The target is a PRC-barrel domain-containing protein from the Asgard group.

Target sequence: MSKVTPDMLKNKEVFDSTGVKVGKIHDVVREQYKRISADFLEVQLIKRVNLGPKIIVKVRTRDAELMEDGSVKVKFTKDELKTMLKEQELQKHPPTI

Starting minibinder: MKREISKSEVEKLLSPKKLKKLEKFFKEAKKIAKKLGVSVGDYIEFEKNGKRYRLEARLNWYLSADGKGGPVLEPSFTLEEIPKNQ

A model of the two together, with the target as the first chain:
């Protein structure tokens, strides 16, 4: 009863630490390295134009909470989430300058 | 064939020595998981009734609807029978 499954979280609205709506849950993923894994919420950020690829930032499950209305609050501000996004993109494929 | 089993099932399958090893794992795993914000797992292999098994014990972060709605650490157990061919 207490454990929330990935299907239950998909498409739930996401708010930043200050209460600003920043997007929705796209998926819940696990990244495993040997005996250790990190569990993430994939937060799909709001785009001004609904065209092109989805903008996804990963937030650790530990850094989020489920609110009474069923939405998700993360412990980062919108600006911090944008910084995290840039860092996550660099880690995947560092650019050549 | 992997399946999730309960803690009570694990307590019926493992020897007292292996249960003590499991207890030590969860104590260490709780420290690591809280400090680093990660989930932690380990494997225990054993034989019972002529069959071989691998038990994965994990301590995982989940969101919880109970209480505060925040993240919780919960154990999980997955059992796999390992074929034993002669």
């Amino acid at each position: 009863m207490s454990k929330v499954t990935p299907d239950m979280l998909k498409n739930k609205e996401v708010f930043d630490s200050t209460g600003v709506k920043v997007g929705k849950i796209h998926d819940v993923v696990r990244e495993q390295y040997k005996r250790i894994s990190a569990d993430f919420l994939e937060v799909q950020l709001i785009k001004r134009v609904n065209l092109g690829p989805k903008i996804i930032v990963k937030v650790r499950t530990r850094d989020a909470e489920l609110m009474e209305d069923g939405s998700v609050k993360v412990k980062f501000t919108k600006d911090e989430l944008k910084t995290m996004l840039k860092e996550q993109e660099l880690q995947k494929h560092p650019p050549t300058i | 064939m992997k399946r999730e089993i309960s803690k009570s099932e694990v307590e019926k399958l493992l020897s007292p020595k292996k249960l003590k090893k499991l207890e030590k794992f969860f104590k260490e795993a709780k420290k690591i998981a809280k400090k680093l914000g990660v989930s932690v797992g380990d494997y225990i292999e054993f034989e019972k009734n002529g069959k071989r098994y691998r038990l994965e014990a994990r301590l995982n972060w989940y969101l919880s609807a109970d209480g505060k709605g925040g993240p919780v650490l919960e154990p999980s157990f997955t059992l796999e029978e390992i074929p034993k061919n002669q």

All structures and binding effects described here were computed, and none has been tested by experiment.

## Step 1: p.Asp66Gln

The binder's loop residue Asp66 rested against target Ser2. With p.Asp66Gln, the binder was predicted to grip the target about as well as before, and the starting design remained the current lead. Gln66 only grazed target Met1 and Ser2, suggesting that the acid contributed little here.

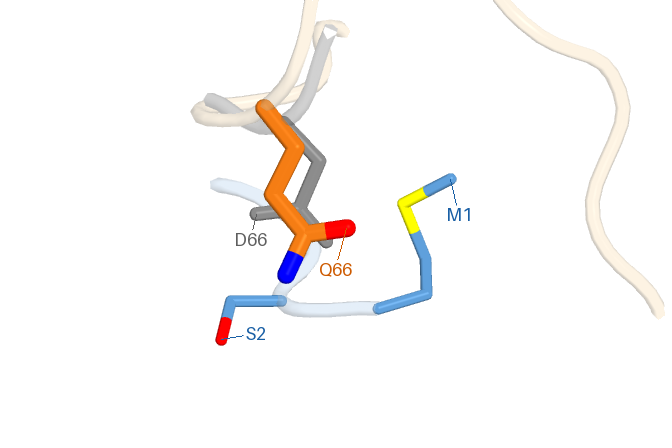
Close-up of p.Asp66Gln near target Met1 and Ser2, with the old side chain gray, the new one orange and target residues blue. Throughout, dashed lines are the polar contacts of just the one model drawn; a bond that most other predictions lack is treated as absent in the text.

## Step 2: p.Arg58Gln

Arg58, on the binder's second strand, hydrogen-bonded to target Ser37 but lay near the like-charged target Arg30. Incorporating p.Arg58Gln did not appreciably alter predicted affinity, so Arg58 stayed. Gln58 bonded to Arg30 instead; relief from repulsion may have offset the lost Ser37 bond.

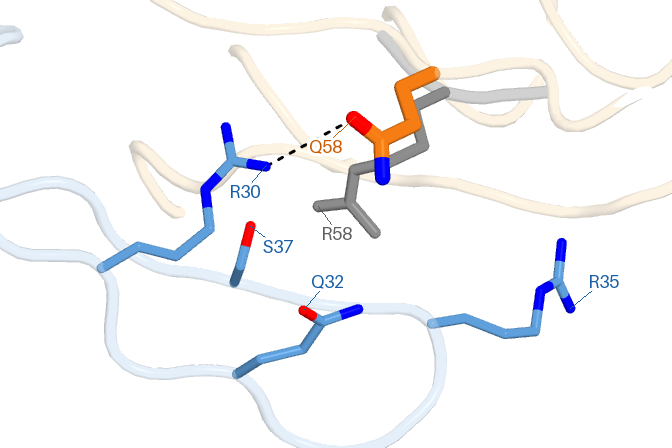
p.Arg58Gln with target Arg30, Gln32, Arg35 and Ser37.

## Step 3: p.Glu4Trp/p.Lys35Glu/p.Ser64Phe

In the binder, loop residue Glu4 brushed target Lys3, helical Lys35 had no lasting partner, and loop residue Ser64 skimmed target Ser2, Val4 and Leu66. Modeled binding after these swaps moved downward, and all were dropped. The variant could not be placed reliably on the target, and no single swap could be blamed.

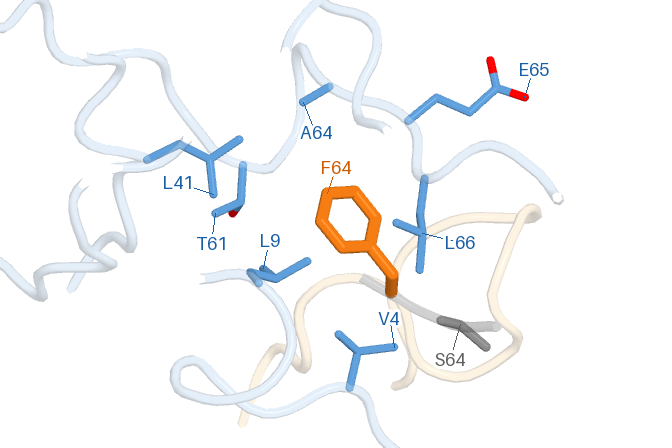
p.Ser64Phe with target Val4, Leu9, Thr61, Glu65 and Leu66.

## Step 4: p.Lys34Phe/p.Asp66Glu

Lys34, in the binder's second helix, made a backbone hydrogen bond to target Arg62, while binder Asp66 leaned on target Ser2. The pair was predicted to leave complex formation essentially unaffected and was not kept. Phe34 preserved the bond, as a main-chain contact would allow, and Glu66 shifted to target Met1.

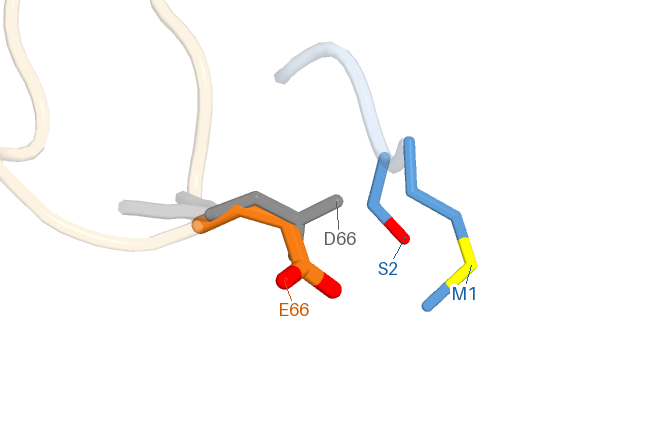
p.Asp66Glu beside target Met1 and Ser2.

## Step 5: p.Gly69Ala

The backbone of binder loop residue Gly69 paired with that of target Leu66. The swap destabilized the modeled complex and was discarded. No dependable binding geometry emerged; the loop may have needed a conformation that glycine adopts more easily than alanine.

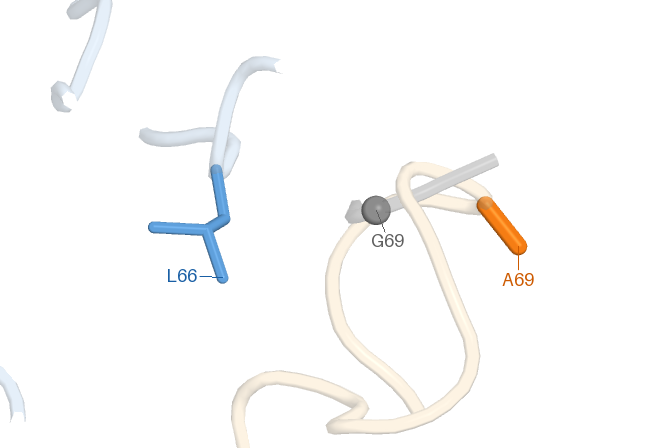
p.Gly69Ala near target Leu66, with the variant laid onto the earlier design's pose.

## Step 6: p.Trp61Tyr/p.Asp66Gln

Trp61, on the binder's second strand, lay against target Arg62, and binder Asp66 against target Ser2. Together, the swaps appeared to leave predicted affinity higher, and this variant became the current lead.

Tyr61 still met Arg62, while Gln66 touched target Met67 and took over the backbone pairing with target Leu66 from binder Gly69. Binder Leu36 gained a backbone bond to Arg62, and binder Val72 and Glu74 settled on target Lys3. Binder Ser39 lost its bond to target Asp39, and binder Asp42 its packing on target Arg35. Since p.Asp66Gln alone had been neutral, the gain presumably needed Tyr61, alone or in combination.

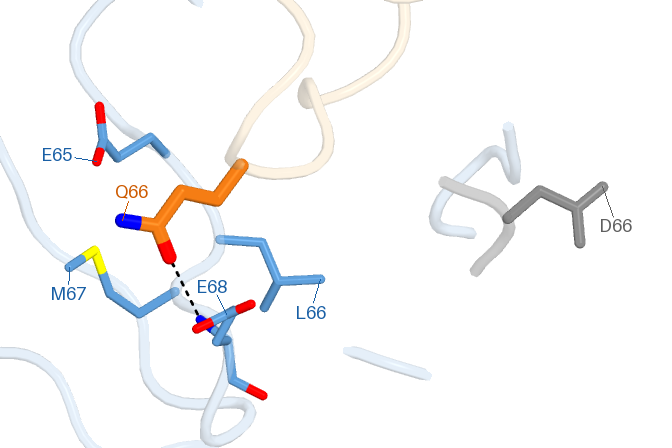
p.Asp66Gln with target Glu65, Leu66, Met67 and Glu68, the old binder laid onto the new pose.

## Step 7: p.Ser64Asn

Binder Ser64 now made only glancing contact with target Glu65 and Leu66. With p.Ser64Asn, the binder was predicted to grip better, and the swap was carried forward. Asn64 lightly touched target Ser2, Val4 and Leu66; binder Ala65 gained packing on Ser2, and binder Val72 left target Met1. These small shifts did not clearly explain the gain.

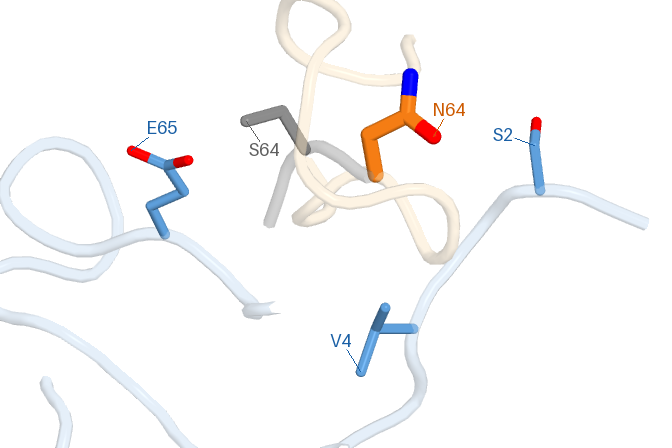
p.Ser64Asn among target Ser2, Val4 and Glu65.

## Step 8: p.Leu36Trp/p.Arg58Tyr/p.Leu63Tyr

The backbone of the binder's helical Leu36 bonded to target Arg60 and Arg62, and binder Arg58 bonded to target Ser37 near Arg30. Binder loop residue Leu63 paired with the backbone of target Val4 and nestled against Val4 and Thr61. Incorporating all three swaps sharply reduced predicted affinity, and none was kept. The model found no convincing complex. Large rings at close-fitting positions may have crowded the interface, but their effects could not be separated.

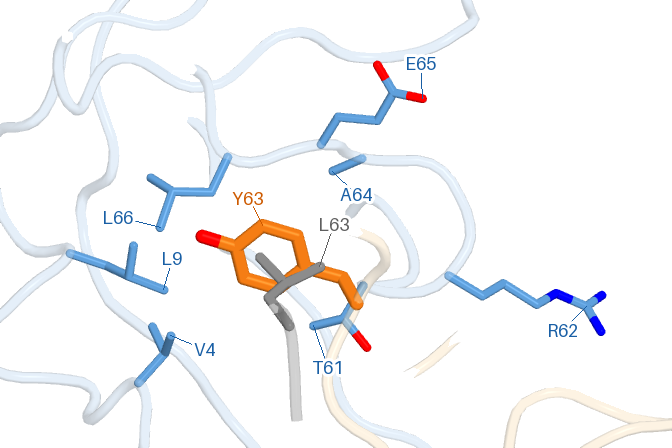
p.Leu63Tyr with target Val4, Leu9, Thr61, Arg62 and Leu66.

## Step 9: p.Gly37Gln

Gly37, in the loop after the binder's second helix, offered a backbone hydrogen bond to target Arg60. Modeled binding fell far below that of the current lead, so glycine stayed. The variant's position on the target was uncertain. Glycine often permits a tight turn out of a helix, and glutamine may have distorted the backbone presented to the arginine.

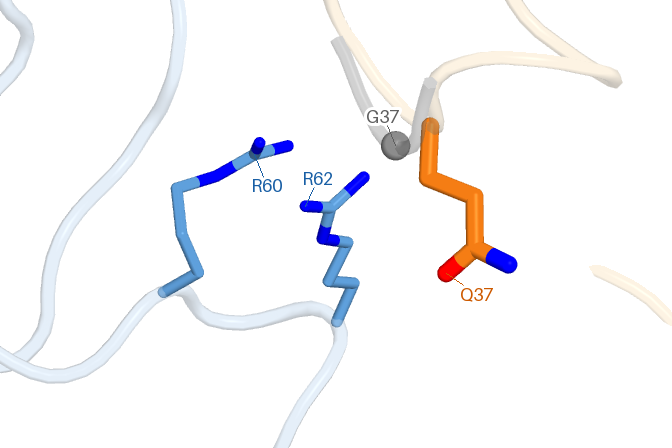
p.Gly37Gln near target Arg60 and Arg62.

## Step 10: p.Lys68Ser

Binder loop residue Lys68 had no persistent contact with the target. The swap likely left complex formation unaffected in the model and was set aside. Ser68 just reached target Glu65, consistent with a peripheral position.

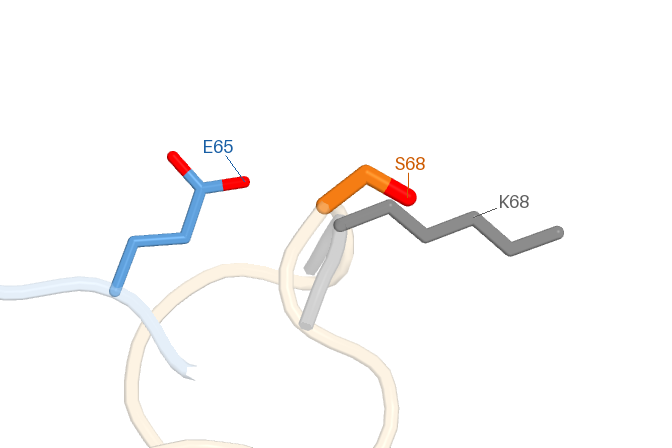
p.Lys68Ser beside target Glu65.

## Step 11: p.Glu74Asp

Glu74, on the binder's third strand, lay along target Lys3 and formed a salt bridge with it. The swap left the modeled complex about as stable as before, and Glu74 remained. Asp74 kept the salt bridge without the packing, suggesting that side-chain length mattered little.

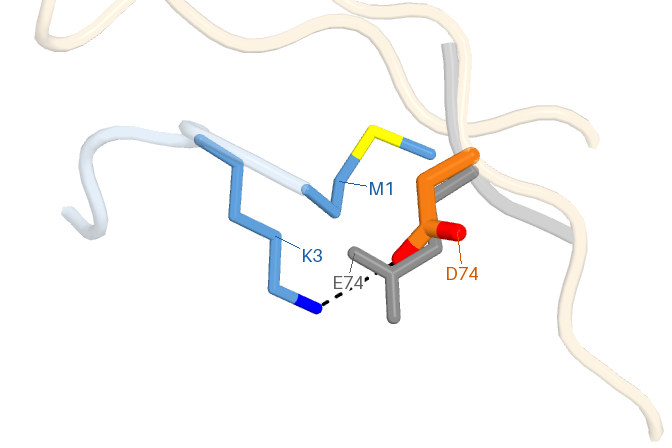
p.Glu74Asp with target Met1 and Lys3.

## Step 12: p.Asn64Trp

Binder Asn64 sat in light contact with target Ser2, Val4 and Leu66. The swap left predicted affinity much lower and was rejected. No trustworthy arrangement of the chains was found. The bulky indole probably did not suit this loop, an inference consistent with the Phe64 variant in step 3, although that carried other swaps.

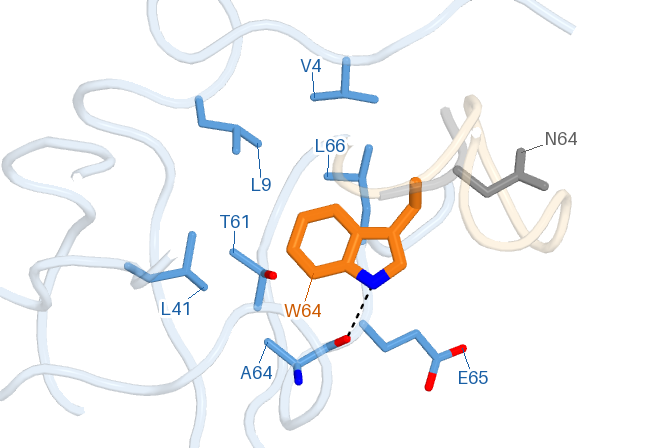
p.Asn64Trp with target Val4, Leu9, Thr61, Glu65 and Leu66.

## Step 13: p.Val38Met

Val38, just before the binder's first strand, fitted against target Ile36, Ser37 and Ala38. With p.Val38Met, the predicted grip was worse, so valine was retained. Met38 kept those contacts and also reached target Arg60. The contacts did not explain the loss, though compact, branched valine may have held the neighboring backbone better.

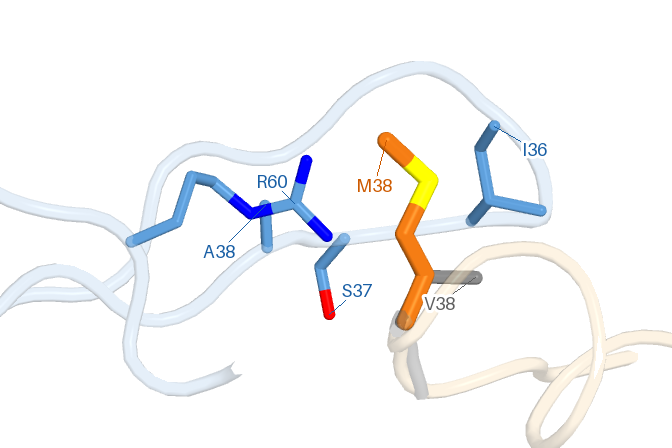
p.Val38Met against target Ile36, Ser37, Ala38 and Arg60.

## Step 14: p.Leu63Met

Binder Leu63 packed against target Val4 and Thr61 and shared a backbone bond with Val4. Incorporating p.Leu63Met boosted predicted affinity, giving a new current lead.

Met63 lacked that bond but spread across target Val4, Leu9, Thr61, Ala64, Glu65 and Leu66. Its flexible, unbranched chain probably fitted this largely nonpolar pocket better. Binder Asn64 gained bonds to Glu65 and the Leu66 backbone, and binder Asp42 regained packing on target Arg35, while binder Ala65 lost its hold on target Ser2.

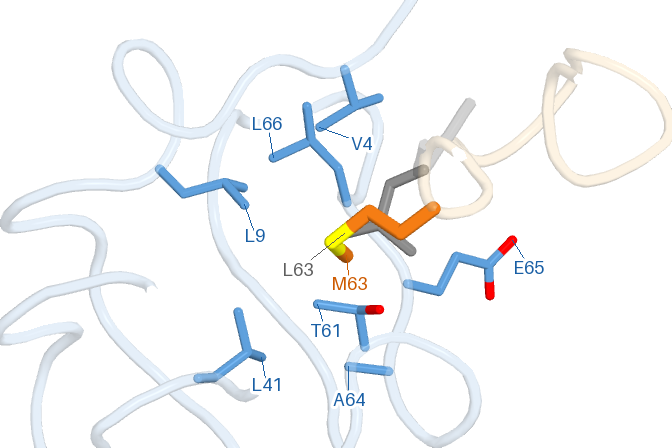
p.Leu63Met among target Val4, Leu9, Thr61, Ala64, Glu65 and Leu66.

## Step 15: p.Val40Ile

Val40, on the binder's first strand, scarcely met target Arg35. Modeled binding after the swap moved neither up nor down to any real degree, and Val40 stayed. Ile40 leaned on target Ile36, but this extra nonpolar contact apparently added little.

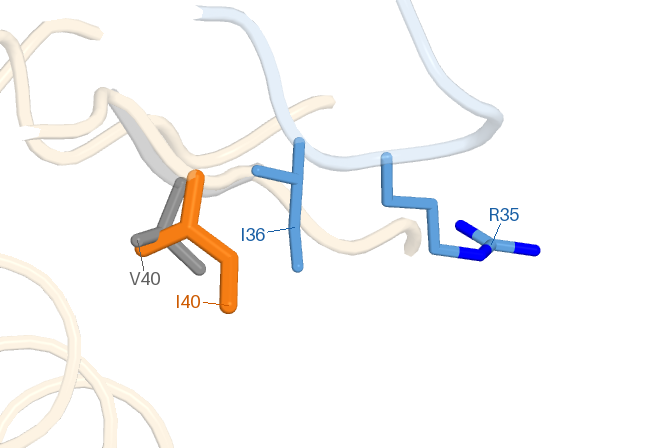
p.Val40Ile beside target Arg35 and Ile36.

## Step 16: p.Gly41Gln

Gly41, on the same binder strand, paired backbones with target Arg35. The swap was predicted to disfavor complex formation and was not adopted.

Gln41 kept the pairing, bonded to the backbone of target Tyr33, Lys34 and Ile36, and lay against Arg35 and Ile36. Binder Met63 and Ala65 recovered their backbone bonds to target Val4 and Ser2, with Ala65 also packing on Ser2. However, binder Val38, Asp42 and Met63 lost packing on target Ala38, Arg35 and Leu9, respectively. Those losses, or the cost of burying a polar amide, may have outweighed the new bonds.

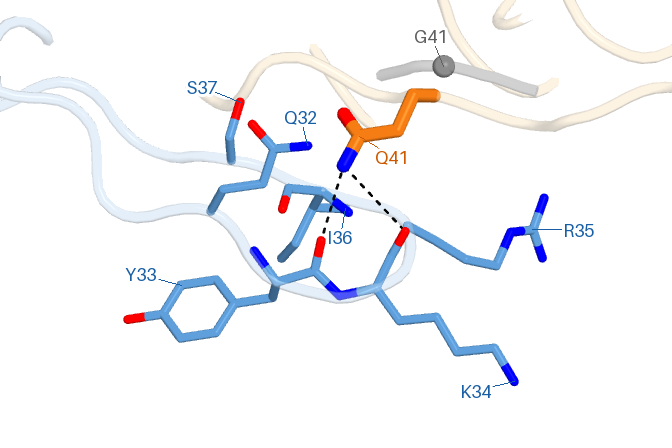
p.Gly41Gln along target Gln32 through Ser37.

## Step 17: p.Gly41Tyr/p.Asp42Glu/p.Tyr61Trp

Binder Gly41 paired with the backbone of target Arg35, and binder Asp42 both packed and formed a salt bridge with that arginine. Binder Tyr61 only brushed target Asp39, Thr61 and Arg62. The combination stabilized the modeled complex and became the current lead.

Tyr41 kept the pairing, covered target Gln32, Arg35, Ile36 and Ser37, and hydrogen-bonded to Ser37, which binder Arg58 released. Glu42 kept the salt bridge, and the restored Trp61 rested on Thr61 and Arg62. Binder Met63 and Ala65 re-engaged target Val4 and Ser2 as in step 16, while binder Asn64 lost its bonds to target Glu65 and Leu66. Broader aromatic packing was a plausible reason, but no swap was tested alone.

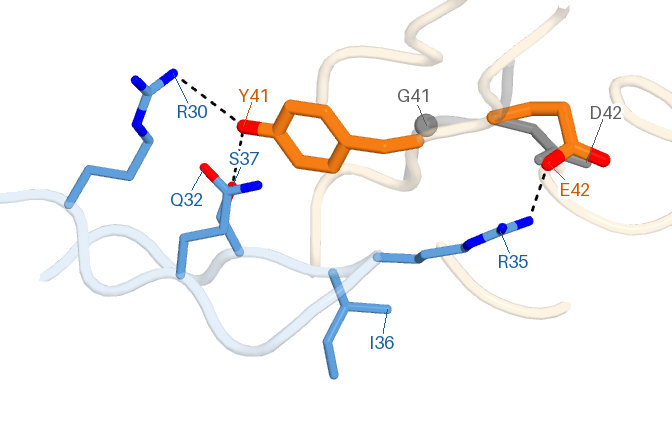
p.Gly41Tyr/p.Asp42Glu with target Arg30, Gln32, Arg35, Ile36 and Ser37.

## Step 18: p.Ser39Asn

Ser39, on the binder's first strand, paired backbones with target Ser37. The swap left predicted affinity higher and was kept. Asn39 preserved the pairing and added hydrogen bonds to the backbone and side chain of Ser37 and to target Asp39. The longer amide probably reached polar partners that serine missed in the current lead.

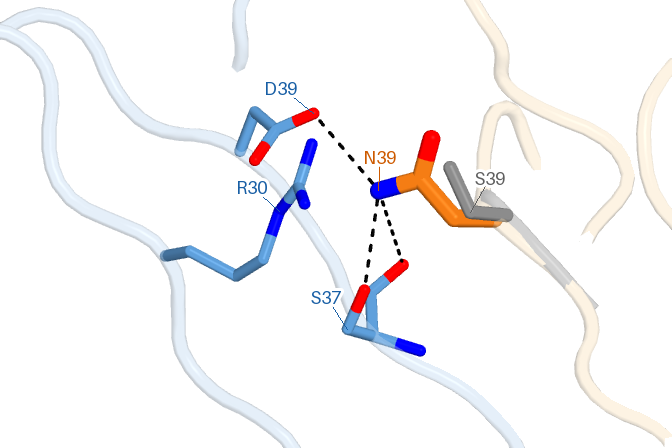
p.Ser39Asn with target Arg30, Ser37 and Asp39.

## What the predictions favored

The best design came from step 18. It carried p.Ser39Asn/p.Gly41Tyr/p.Asp42Glu/p.Leu63Met/p.Ser64Asn/p.Asp66Gln and was predicted to bind far better than the starting design, with a confidently modeled interface.

Final minibinder: MKREISKSEVEKLLSPKKLKKLEKFFKEAKKIAKKLGVNVYEYIEFEKNGKRYRLEARLNWYMNAQGKGGPVLEPSFTLEEIPKNQ

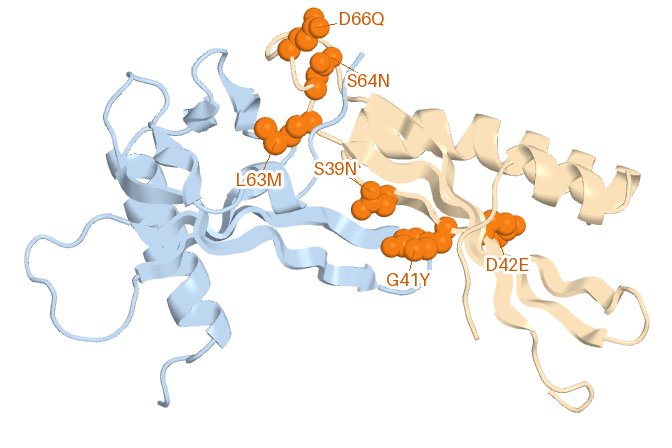
The whole final complex, with the target pale blue, the binder pale orange and side chains that differ from the start as orange spheres.

Backbone bonds ran through much of the modeled interface. Binder residues 39 and 41 paired with target Ser37 and Arg35, binder 63 and 65 with target Val4 and Ser2, and the main chain of binder 35–37 engaged target Arg60 and Arg62.

Around that framework, the predictions favored a flexible nonpolar methionine at binder 63 for the target's Val4/Leu9/Leu66 pocket, a small amide at 39 facing target Ser37 and Asp39, and a modest polar residue at 64. Binder Tyr41, Glu42 and Trp61 were favored as a set, supplying rings against the target's Gln32–Ser37 stretch and Arg62, and an acid for its Arg35. Either acid served at binder 74, opposite target Lys3.

The predictions argued against replacing binder Gly37 or, at least in the starting loop, Gly69. They also disfavored methionine at 38, glutamine at 41, a bulky ring at 64, and aromatics placed together at 36, 58 and 63. Added contacts were useful in the models only in some places, so the safest course was to preserve the backbone geometry and fit side chains around it.